Interviewer: The binder, an antibody Fv, covers a surface of strands, loops and a bit of helix on a nonstructural protein from unclassified Microviridae.

The target sequence is MAQLLMAYQMRDVRNDVTFDPFFCFSDGEAKRRIRTLLACPQGSNAFCSHPTEFELYRVGSYDRCKVGFDSCVPVSLGVLSDL

The starting design is VH: QVQLVQSGAEVAKPGTSVKLSCKASGYTSTHFRTQWVKQRPGQGLEWIGTIYSSDRVLGYAQKFQGKATLTADKSSKTVYMHLSSLASEDSAVYYCARYEVHSGQLELYWGQGTSVTVSS VL: DIVMTQSHLSMSTSLGDPVSITCKASQDIDNYLAWYQQKPGQSPRRLIYSASNRAIGVPDRFTGSGAGTDFTFTISSVQAEDLAVYYCQQTYSYPRTFGGGTKLEIK

Structure prediction before any mutation:
């Protein structure tokens, strides 16, 4: 069975700027990775400092058994501070 | 196309309270942020506060602390603003505005406004 | 709170002429600034975000520029439908404060 990686992007809602995608096997894994990022010392990165100003989206999938990437209509997973 | 429909005009006596609503129709995300803005007759725009759909207030303007209370109902895609201890200076049009993704970009959609008149 | 100042309450212009409206922030807000248009009896409409990006469907004659504390909104060739009050709003931090507004008039 092919195993899909899902693609995720964060967005700064103040200026509508998106960041480079990252890949996880599930939304749960992606949220856990963000929670770890937010546990960093205050001021160590913009996400820790302003977690209400960024939102997470699922934007596509990558089949590790194929060459290619399948984009999707972005699905909001919510503001970082709620993850 | 997102449309925001706000509740109808309110006429209230001083010292009472009112609760305004702002509901989205059409395709919308279950994760949304909504700002509320006050405009007195012939005056400029005042930011009141912003609430996220999880019922999390992201901030209030200092002058509206204790005056305005924002709440959200994620399942009905509706946000509310409760105005307490009404006084003549609370007579204004109140707008809600919601960020939604449209063609990959965050767009800001506005409700039609709700007129609140406080009279003795 | 970050104070947003629009130094002119009103500005007069002729149809077809350019006009520029200014907005000054009380502190450095990088490029986190939006411009709004409000026509009489209507809700506001966001025209510009991030100081210089046009919102979807906003005509090319509307432009924004600036960063830090000094921002400018320009209409390259004013049309009749552009008669409105224009507001800036900083989106750098909460509270998201507005400028006082500038009314555009035809003389």
């Amino acid at each position: 069975m092919a195993q899909l990686l899902m693609a995720y992007q964060m967005r700064d809602v103040r200026n509508d700027v998106t960041f480079d995608p990252f890949f996880c096997f599930s939304d749960g894994e992606a949220k856990r990775r963000i929670r770890t990022l937010l546990a960093c010392p205050q001021g160590s990165n913009a996400f820790c400092s302003h977690p209400t100003e960024f939102e997470l989206y699922r934007v596509g999938s990558y089949d590790r058994c194929k060459v290619g990437f399948d984009s999707c209509v972005p699905v909001s997973l919510g503001v970082l501070s709620d993850l | 196309q997102v449309q925001l429909v706000q509740s109808g005009a309110e006429v209230a006596k001083p010292g009472t309270s009112v609760k305004l609503s702002c509901k989205a129709s059409g395709y919308t995300s279950t994760h949304f942020r909504t700002q509320w803005v006050k405009q007195r007759p012939g005056q400029g725009l005042e930011w009141i506060g912003t609430i996220y759909s999880s019922d999390r207030v992201l901030g209030y303007a200092q002058k509206f602390q204790g005056k305005a209370t924002l709440t959200a109902d994620k399942s009905s895609k509706t946000v509310y603003m409760h105005l307490s201890s009404l006084a003549s200076e609370d007579s204004a049009v109140y707008y809600c505005a919601r960020y939604e993704v449209h063609s990959g970009q965050l767009e800001l959609y506005w409700g039609q406004g709700t007129s609140v008149t406080v009279s003795s | 709170d970050i104070v947003m100042t629009q130094s002119h309450l009103s500005m007069s212009t002729s149809l077809g002429d350019p006009v520029s409206i200014t907005c000054k922030a009380s502190q450095d807000i990088d490029n986190y600034l939006a411009w709004y248009q409000q026509k009489p009896g209507q809700s506001p409409r966001r025209l510009i975000y991030s100081a210089s990006n046009r919102a979807i469907g906003v005509p090319d004659r509307f432009t924004g520029s600036g960063a830090g504390t000094d921002f400018t909104f320009t209409i390259s060739s004013v049309q009749a439908e552009d008669l409105a009050v224009y507001y800036c709003q900083q989106t750098y931090s909460y509270p998201r404060t507005f400028g006082g507004g500038t009314k555009l008039e035809i003389k």

What does that surface offer?

Designer: The heavy chain (HC) covers the target's S76 to V79 strand and the acidic E55 and D82. The light chain (LC) meets the target's R14, N15, D16 and E53. Binder residues always carry HC or LC here, and numbering runs sequentially along each chain. Every structure and effect I describe is a computer prediction rather than a measurement.

Interviewer: Would you expect LC Y94R to destabilise the complex?

Designer: No, predicted stability stays about the same. The tyrosine only grazes target E53, whereas arginine forms a salt bridge with it and hydrogen bonds to T52. However, HC R33 and HC Y52 lose their bonds to the target backbone, so gains and losses may cancel. The starting sequence remains the working design.

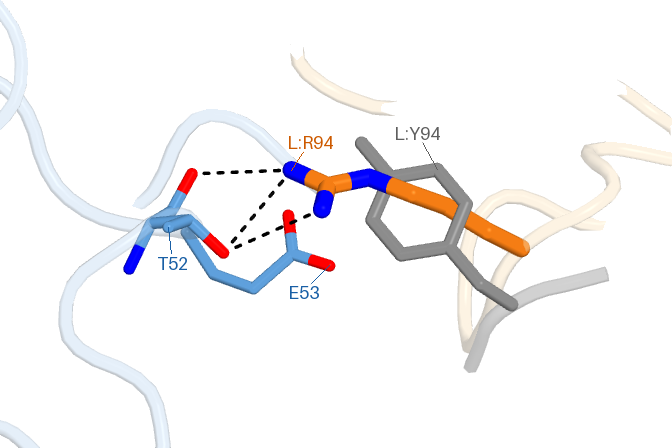
LC Y94R near target T52 and E53, with the old side chain gray, the new one orange and target residues blue. Only one of the repeated predictions is pictured each time, with dashes for its possible hydrogen bonds; some don't hold up in repeat predictions, and the text doesn't count them.

Interviewer: Is LC Y32I likely to hurt the interaction?

Designer: No, it probably stays the same, and the mutation is not kept. This CDR-L1 tyrosine lies against target R14 and N15 and hydrogen bonds to R14. Isoleucine gives up the bond but preserves the packing, which suggests that covering the loop matters more than the hydroxyl.

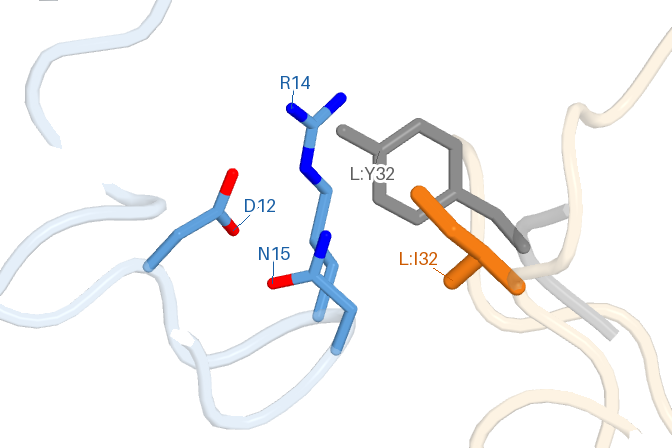
LC Y32I with target D12, R14 and N15.

Interviewer: Do HC R33K and HC R56L together reduce affinity?

Designer: Yes, predicted affinity drops sharply, so neither is kept. HC R33 rests on target V13, bonds to the T52 backbone and pairs with E55, while HC R56 pairs with D82. Lysine is shorter than arginine and leucine is uncharged, so both salt bridges may suffer. The variant has no reliable modelled placement, though, and I cannot divide the blame.

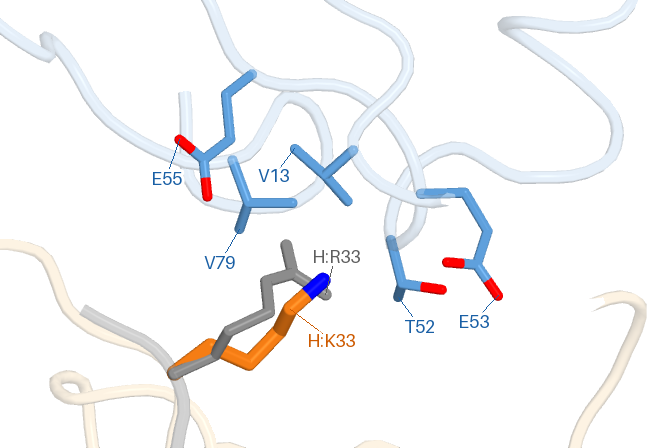
HC R33K with target V13, T52, E53, E55 and V79.

Interviewer: With HC L106F and LC Y92F, would the binder hold on more firmly?

Designer: Yes, more firmly by prediction, and the pair enters the working design. In CDR-H3, the leucine touches target R11, V13 and D16, with a backbone bond to D16. Phenylalanine instead lies against R11, T18 and Y57, where a broad ring plausibly fits well. LC F92 loses the tyrosine's backbone bond to R14, while LC R46 gains a salt bridge with D16. Neither mutation can be credited alone.

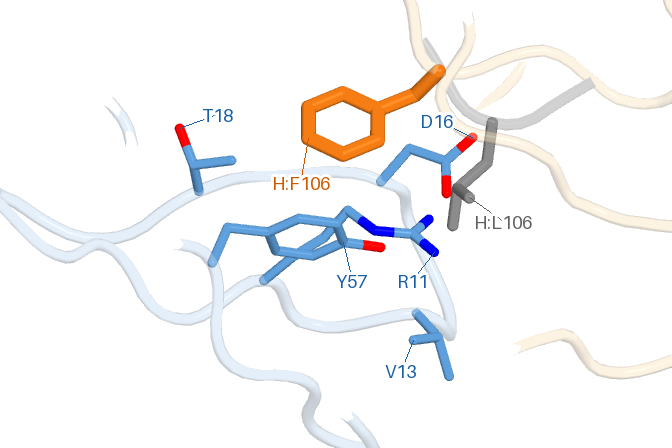
HC L106F with target R11, V13, D16, T18 and Y57.

Interviewer: Would you expect HC H31L with LC Y32E to destabilise the complex?

Designer: Yes, it is likely destabilised severely, and both are dropped. HC H31 lies along target S76, L77 and G78. LC Y32 covers R14 and N15, and by now bonds to D12 as well as R14. Glutamate might be repelled by D12, or leucine might fit the strand poorly, but the modelled arrangement is too uncertain to tell.

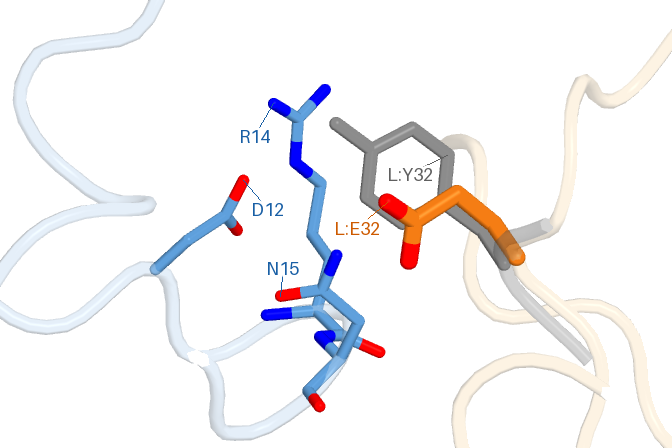
LC Y32E, laid onto the earlier design's pose, with target D12, R14 and N15.

Interviewer: Is LC S50G likely to hurt the interaction?

Designer: No, it should actually help, and it joins the working design. The CDR-L2 serine at this stage only brushes target N15 and V17, and glycine just skims N15. Nearby, LC N31 gains a hydrogen bond to N15 and HC F106 reaches D16. Removing the side chain may let the target loop settle closer.

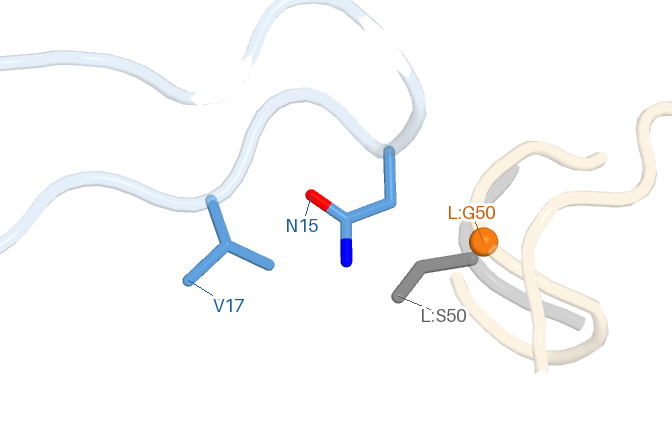
LC S50G with target N15 and V17.

Interviewer: Do HC L58A and LC Y32F reduce affinity?

Designer: Yes, computed affinity falls steeply, so the working design stands. Alanine loses the leucine's contact with target T52. Phenylalanine still covers R14 and N15 but cannot bond to D12 or R14. HC Y52 also slips off G78, and HC R33 ends up near the like-charged R11. Since isoleucine at LC 32 is tolerated in an earlier step, I suspect HC L58A, without being able to isolate it.

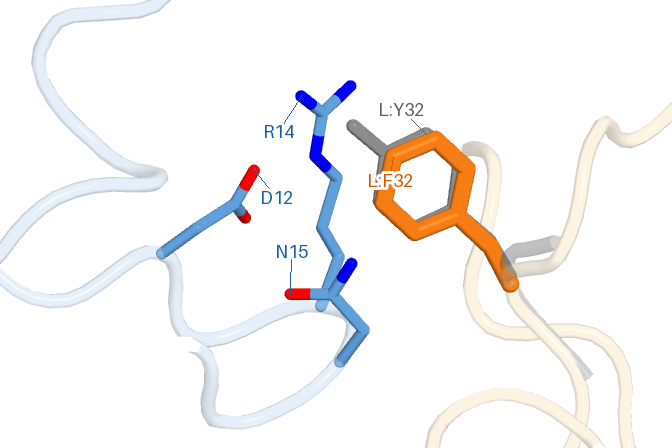
LC Y32F with target D12, R14 and N15.

Interviewer: With HC V101I, would the binder hold on more firmly?

Designer: No, it is expected to hold about as firmly as before, and valine stays. This CDR-H3 valine touches target Y57 and P74, while isoleucine keeps only P74. The extra carbon seems to buy nothing.

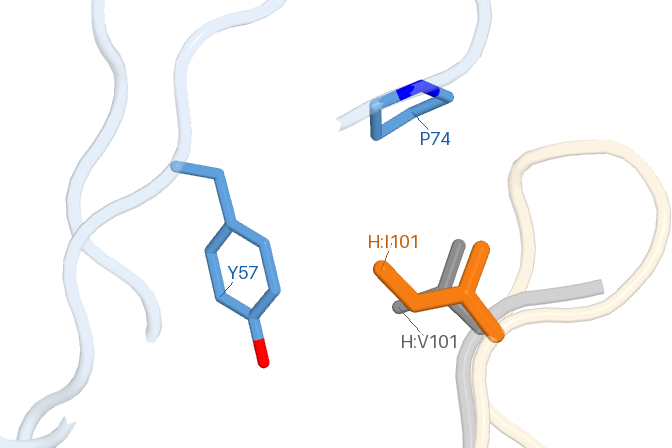
HC V101I with target Y57 and P74.

Interviewer: Would you expect HC Y99N and LC T91K to destabilise the complex?

Designer: No, it is likely stabilised, and both go into the working design. HC 99 is marginal either way: tyrosine grazes target R11, and asparagine grazes R11 and D16. LC K91 still lies against R14 but lacks the threonine's bond to its backbone, while LC F92 gains a backbone bond to R14. These contacts do not clearly explain the gain.

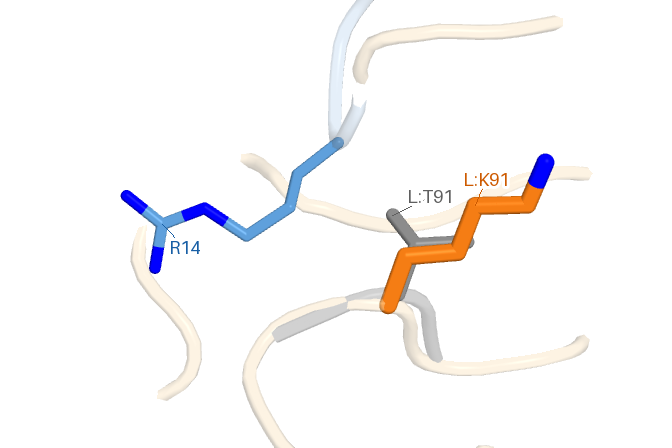
LC T91K with target R14.

Interviewer: Are HC S29N and LC F92E likely to hurt the interaction?

Designer: No, it probably stays the same, and neither is adopted. Asparagine in CDR-H1 makes fuller contact with target S76 than serine does. Glutamate in CDR-L3 loses the backbone bond to R14 and only brushes R14 and E53. An acid beside an arginine looks attractive, but no salt bridge appears.

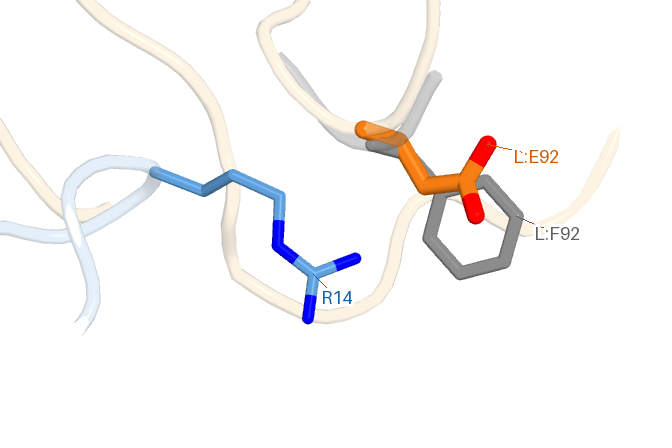
LC F92E with target R14.

Interviewer: Do HC Y52M and HC G104I reduce affinity?

Designer: Yes, predicted affinity decreases, so both are set aside. The CDR-H2 tyrosine covers target G78 and V79 and bonds to the V79 backbone. Methionine retains only the V79 packing, and HC S54 loses its bond to D82. HC G104 skims P74, whereas isoleucine finds no lasting contact. Losing the tyrosine is a plausible cause, though replacing glycine could also distort CDR-H3.

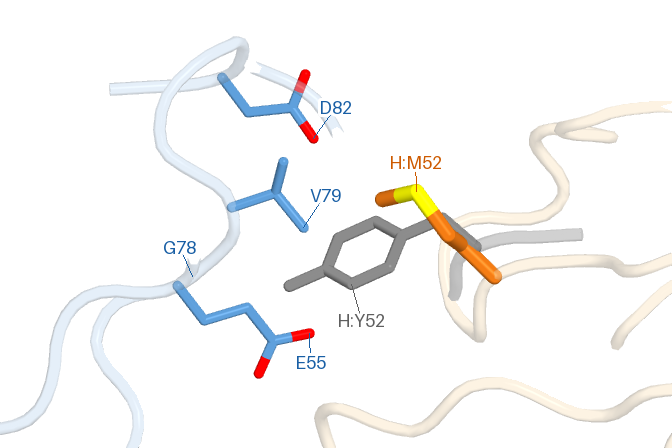
HC Y52M with target E55, G78, V79 and D82.

Interviewer: With HC L108N and LC F92S, would the binder hold on more firmly?

Designer: Yes, the modelled hold is firmer, and the working design takes both. HC 108 makes no consistent target contact before or after. LC S92 only grazes target R14, without the phenylalanine's backbone bond. HC V101 gains R11, but HC F106 leaves Y57 and LC Y32 loses its bond to D12. The contacts offer no clear reason for the improvement.

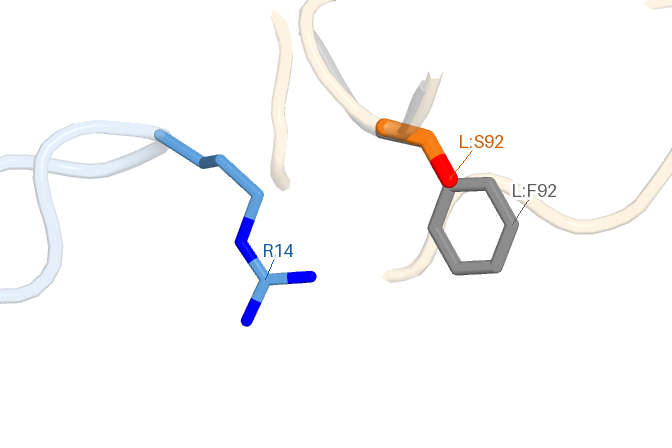
LC F92S with target R14.

Interviewer: Would you expect HC Y52K and HC S103T to destabilise the complex?

Designer: Yes, it is likely destabilised greatly, and neither is carried forward. Lysine forms a salt bridge with target D82 but gives up the tyrosine's packing and its V79 backbone bond. HC R33 switches from E55 to E53, HC S54 loses D82, and HC L58 leaves T52. Threonine also lacks the serine's faint contact with V73 and P74. Both HC 52 replacements come with a second mutation, but they suggest that the tyrosine helps position its neighbours.

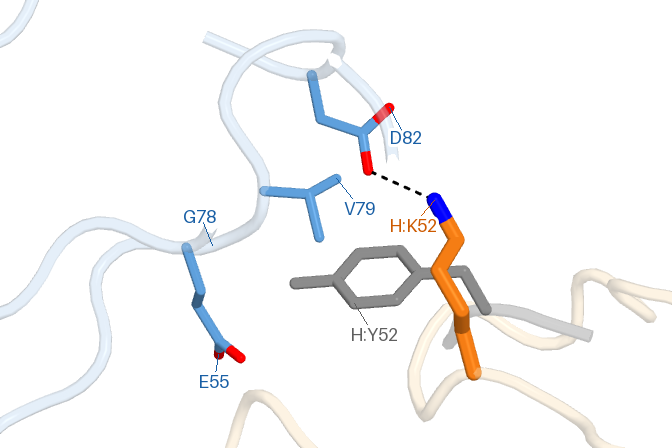
HC Y52K with target E55, G78, V79 and D82.

Interviewer: Is LC G50L likely to hurt the interaction?

Designer: Yes, it likely hurts a great deal, so glycine stays. Leucine presses against target N15, which glycine hardly touches. Yet LC N31 loses its bond to N15, LC Y32 loses its bond to R14, and LC K91 comes away from R14. With glycine also ahead of serine, I infer that bulk here crowds the target loop.

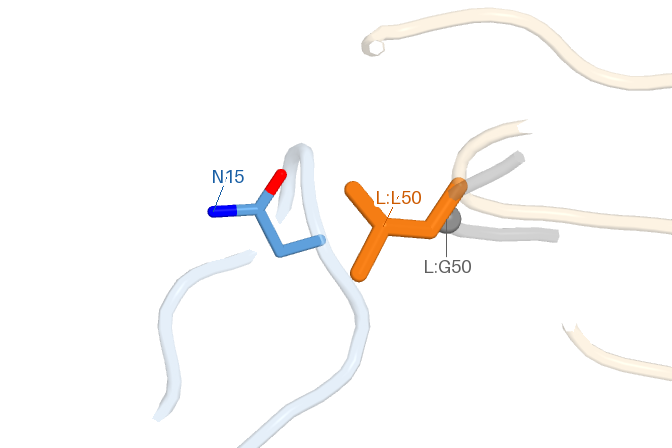
LC G50L with target N15.

Interviewer: Do HC R33M and LC R96Y reduce affinity?

Designer: Yes, computed affinity falls heavily, and the working design keeps both arginines. Methionine still touches target V13 but loses the E55 salt bridge and the T52 backbone bond. Tyrosine turns the E53 salt bridge into a hydrogen bond. This acidic patch appears to want positive partners, although the two losses cannot be weighed separately.

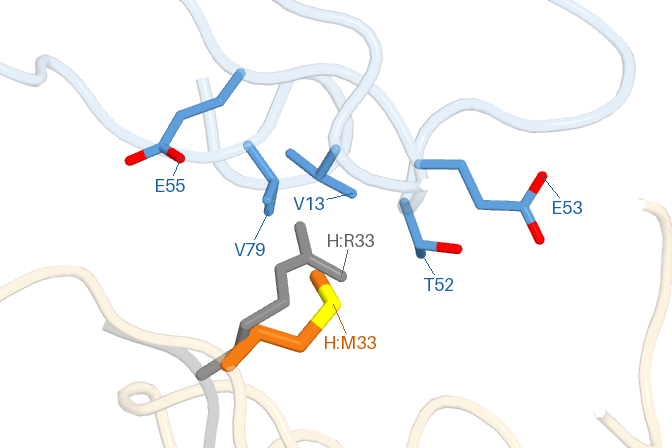
HC R33M with target V13, T52, E53, E55 and V79.

Interviewer: With HC R56K, would the binder hold on more firmly?

Designer: No, about as firmly as before by prediction, so arginine stays. Lysine preserves the salt bridge with target D82 and adds a hydrogen bond to S81, while HC Y52 loses G78. Either positive side chain seems to serve beside this helix.

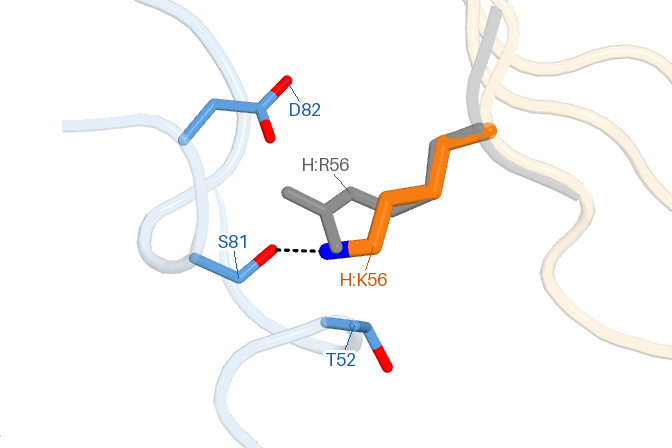
HC R56K with target T52, S81 and D82.

Interviewer: Which design comes out best overall?

Designer: The one with HC Y99N, HC L106F, HC L108N, LC S50G, LC T91K and LC Y92S, the last reached by way of phenylalanine. It is predicted to bind far better than the start, with a confidently modelled interface.

Its sequence is VH: QVQLVQSGAEVAKPGTSVKLSCKASGYTSTHFRTQWVKQRPGQGLEWIGTIYSSDRVLGYAQKFQGKATLTADKSSKTVYMHLSSLASEDSAVYYCARNEVHSGQFENYWGQGTSVTVSS VL: DIVMTQSHLSMSTSLGDPVSITCKASQDIDNYLAWYQQKPGQSPRRLIYGASNRAIGVPDRFTGSGAGTDFTFTISSVQAEDLAVYYCQQKSSYPRTFGGGTKLEIK

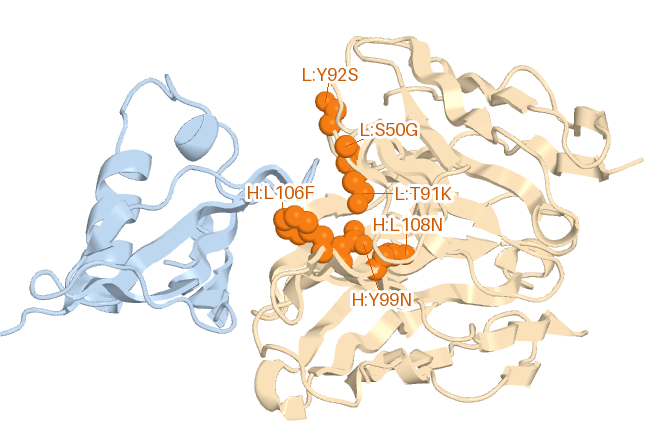
The whole final complex, with the target pale blue, the binder pale orange and side chains that differ from the start as orange spheres.

Interviewer: What does this target want from a binder?

Designer: The predictions favor positive charges facing its acids: HC R33 at E55, LC R96 at E53, LC R46 at D16, and arginine or lysine at HC 56 for D82. They favor keeping HC H31 and HC Y52 along the target's S76 to V79 strand, HC S54 bonded to D82, and HC L58 against T52. In CDR-H3, the best design sets HC V101 and the aromatic HC F106 around target R11. Much of this rests on paired mutations or unchanged residues, so individual roles are inferred.

At the target's R14 and N15 loop, the predictions favor cover from LC 32, where tyrosine or isoleucine serves, and the room that glycine leaves at LC 50. They argue against bulk at LC 50, against stripping the charges that face E53 and E55, and against adding a contact at the cost of those around it.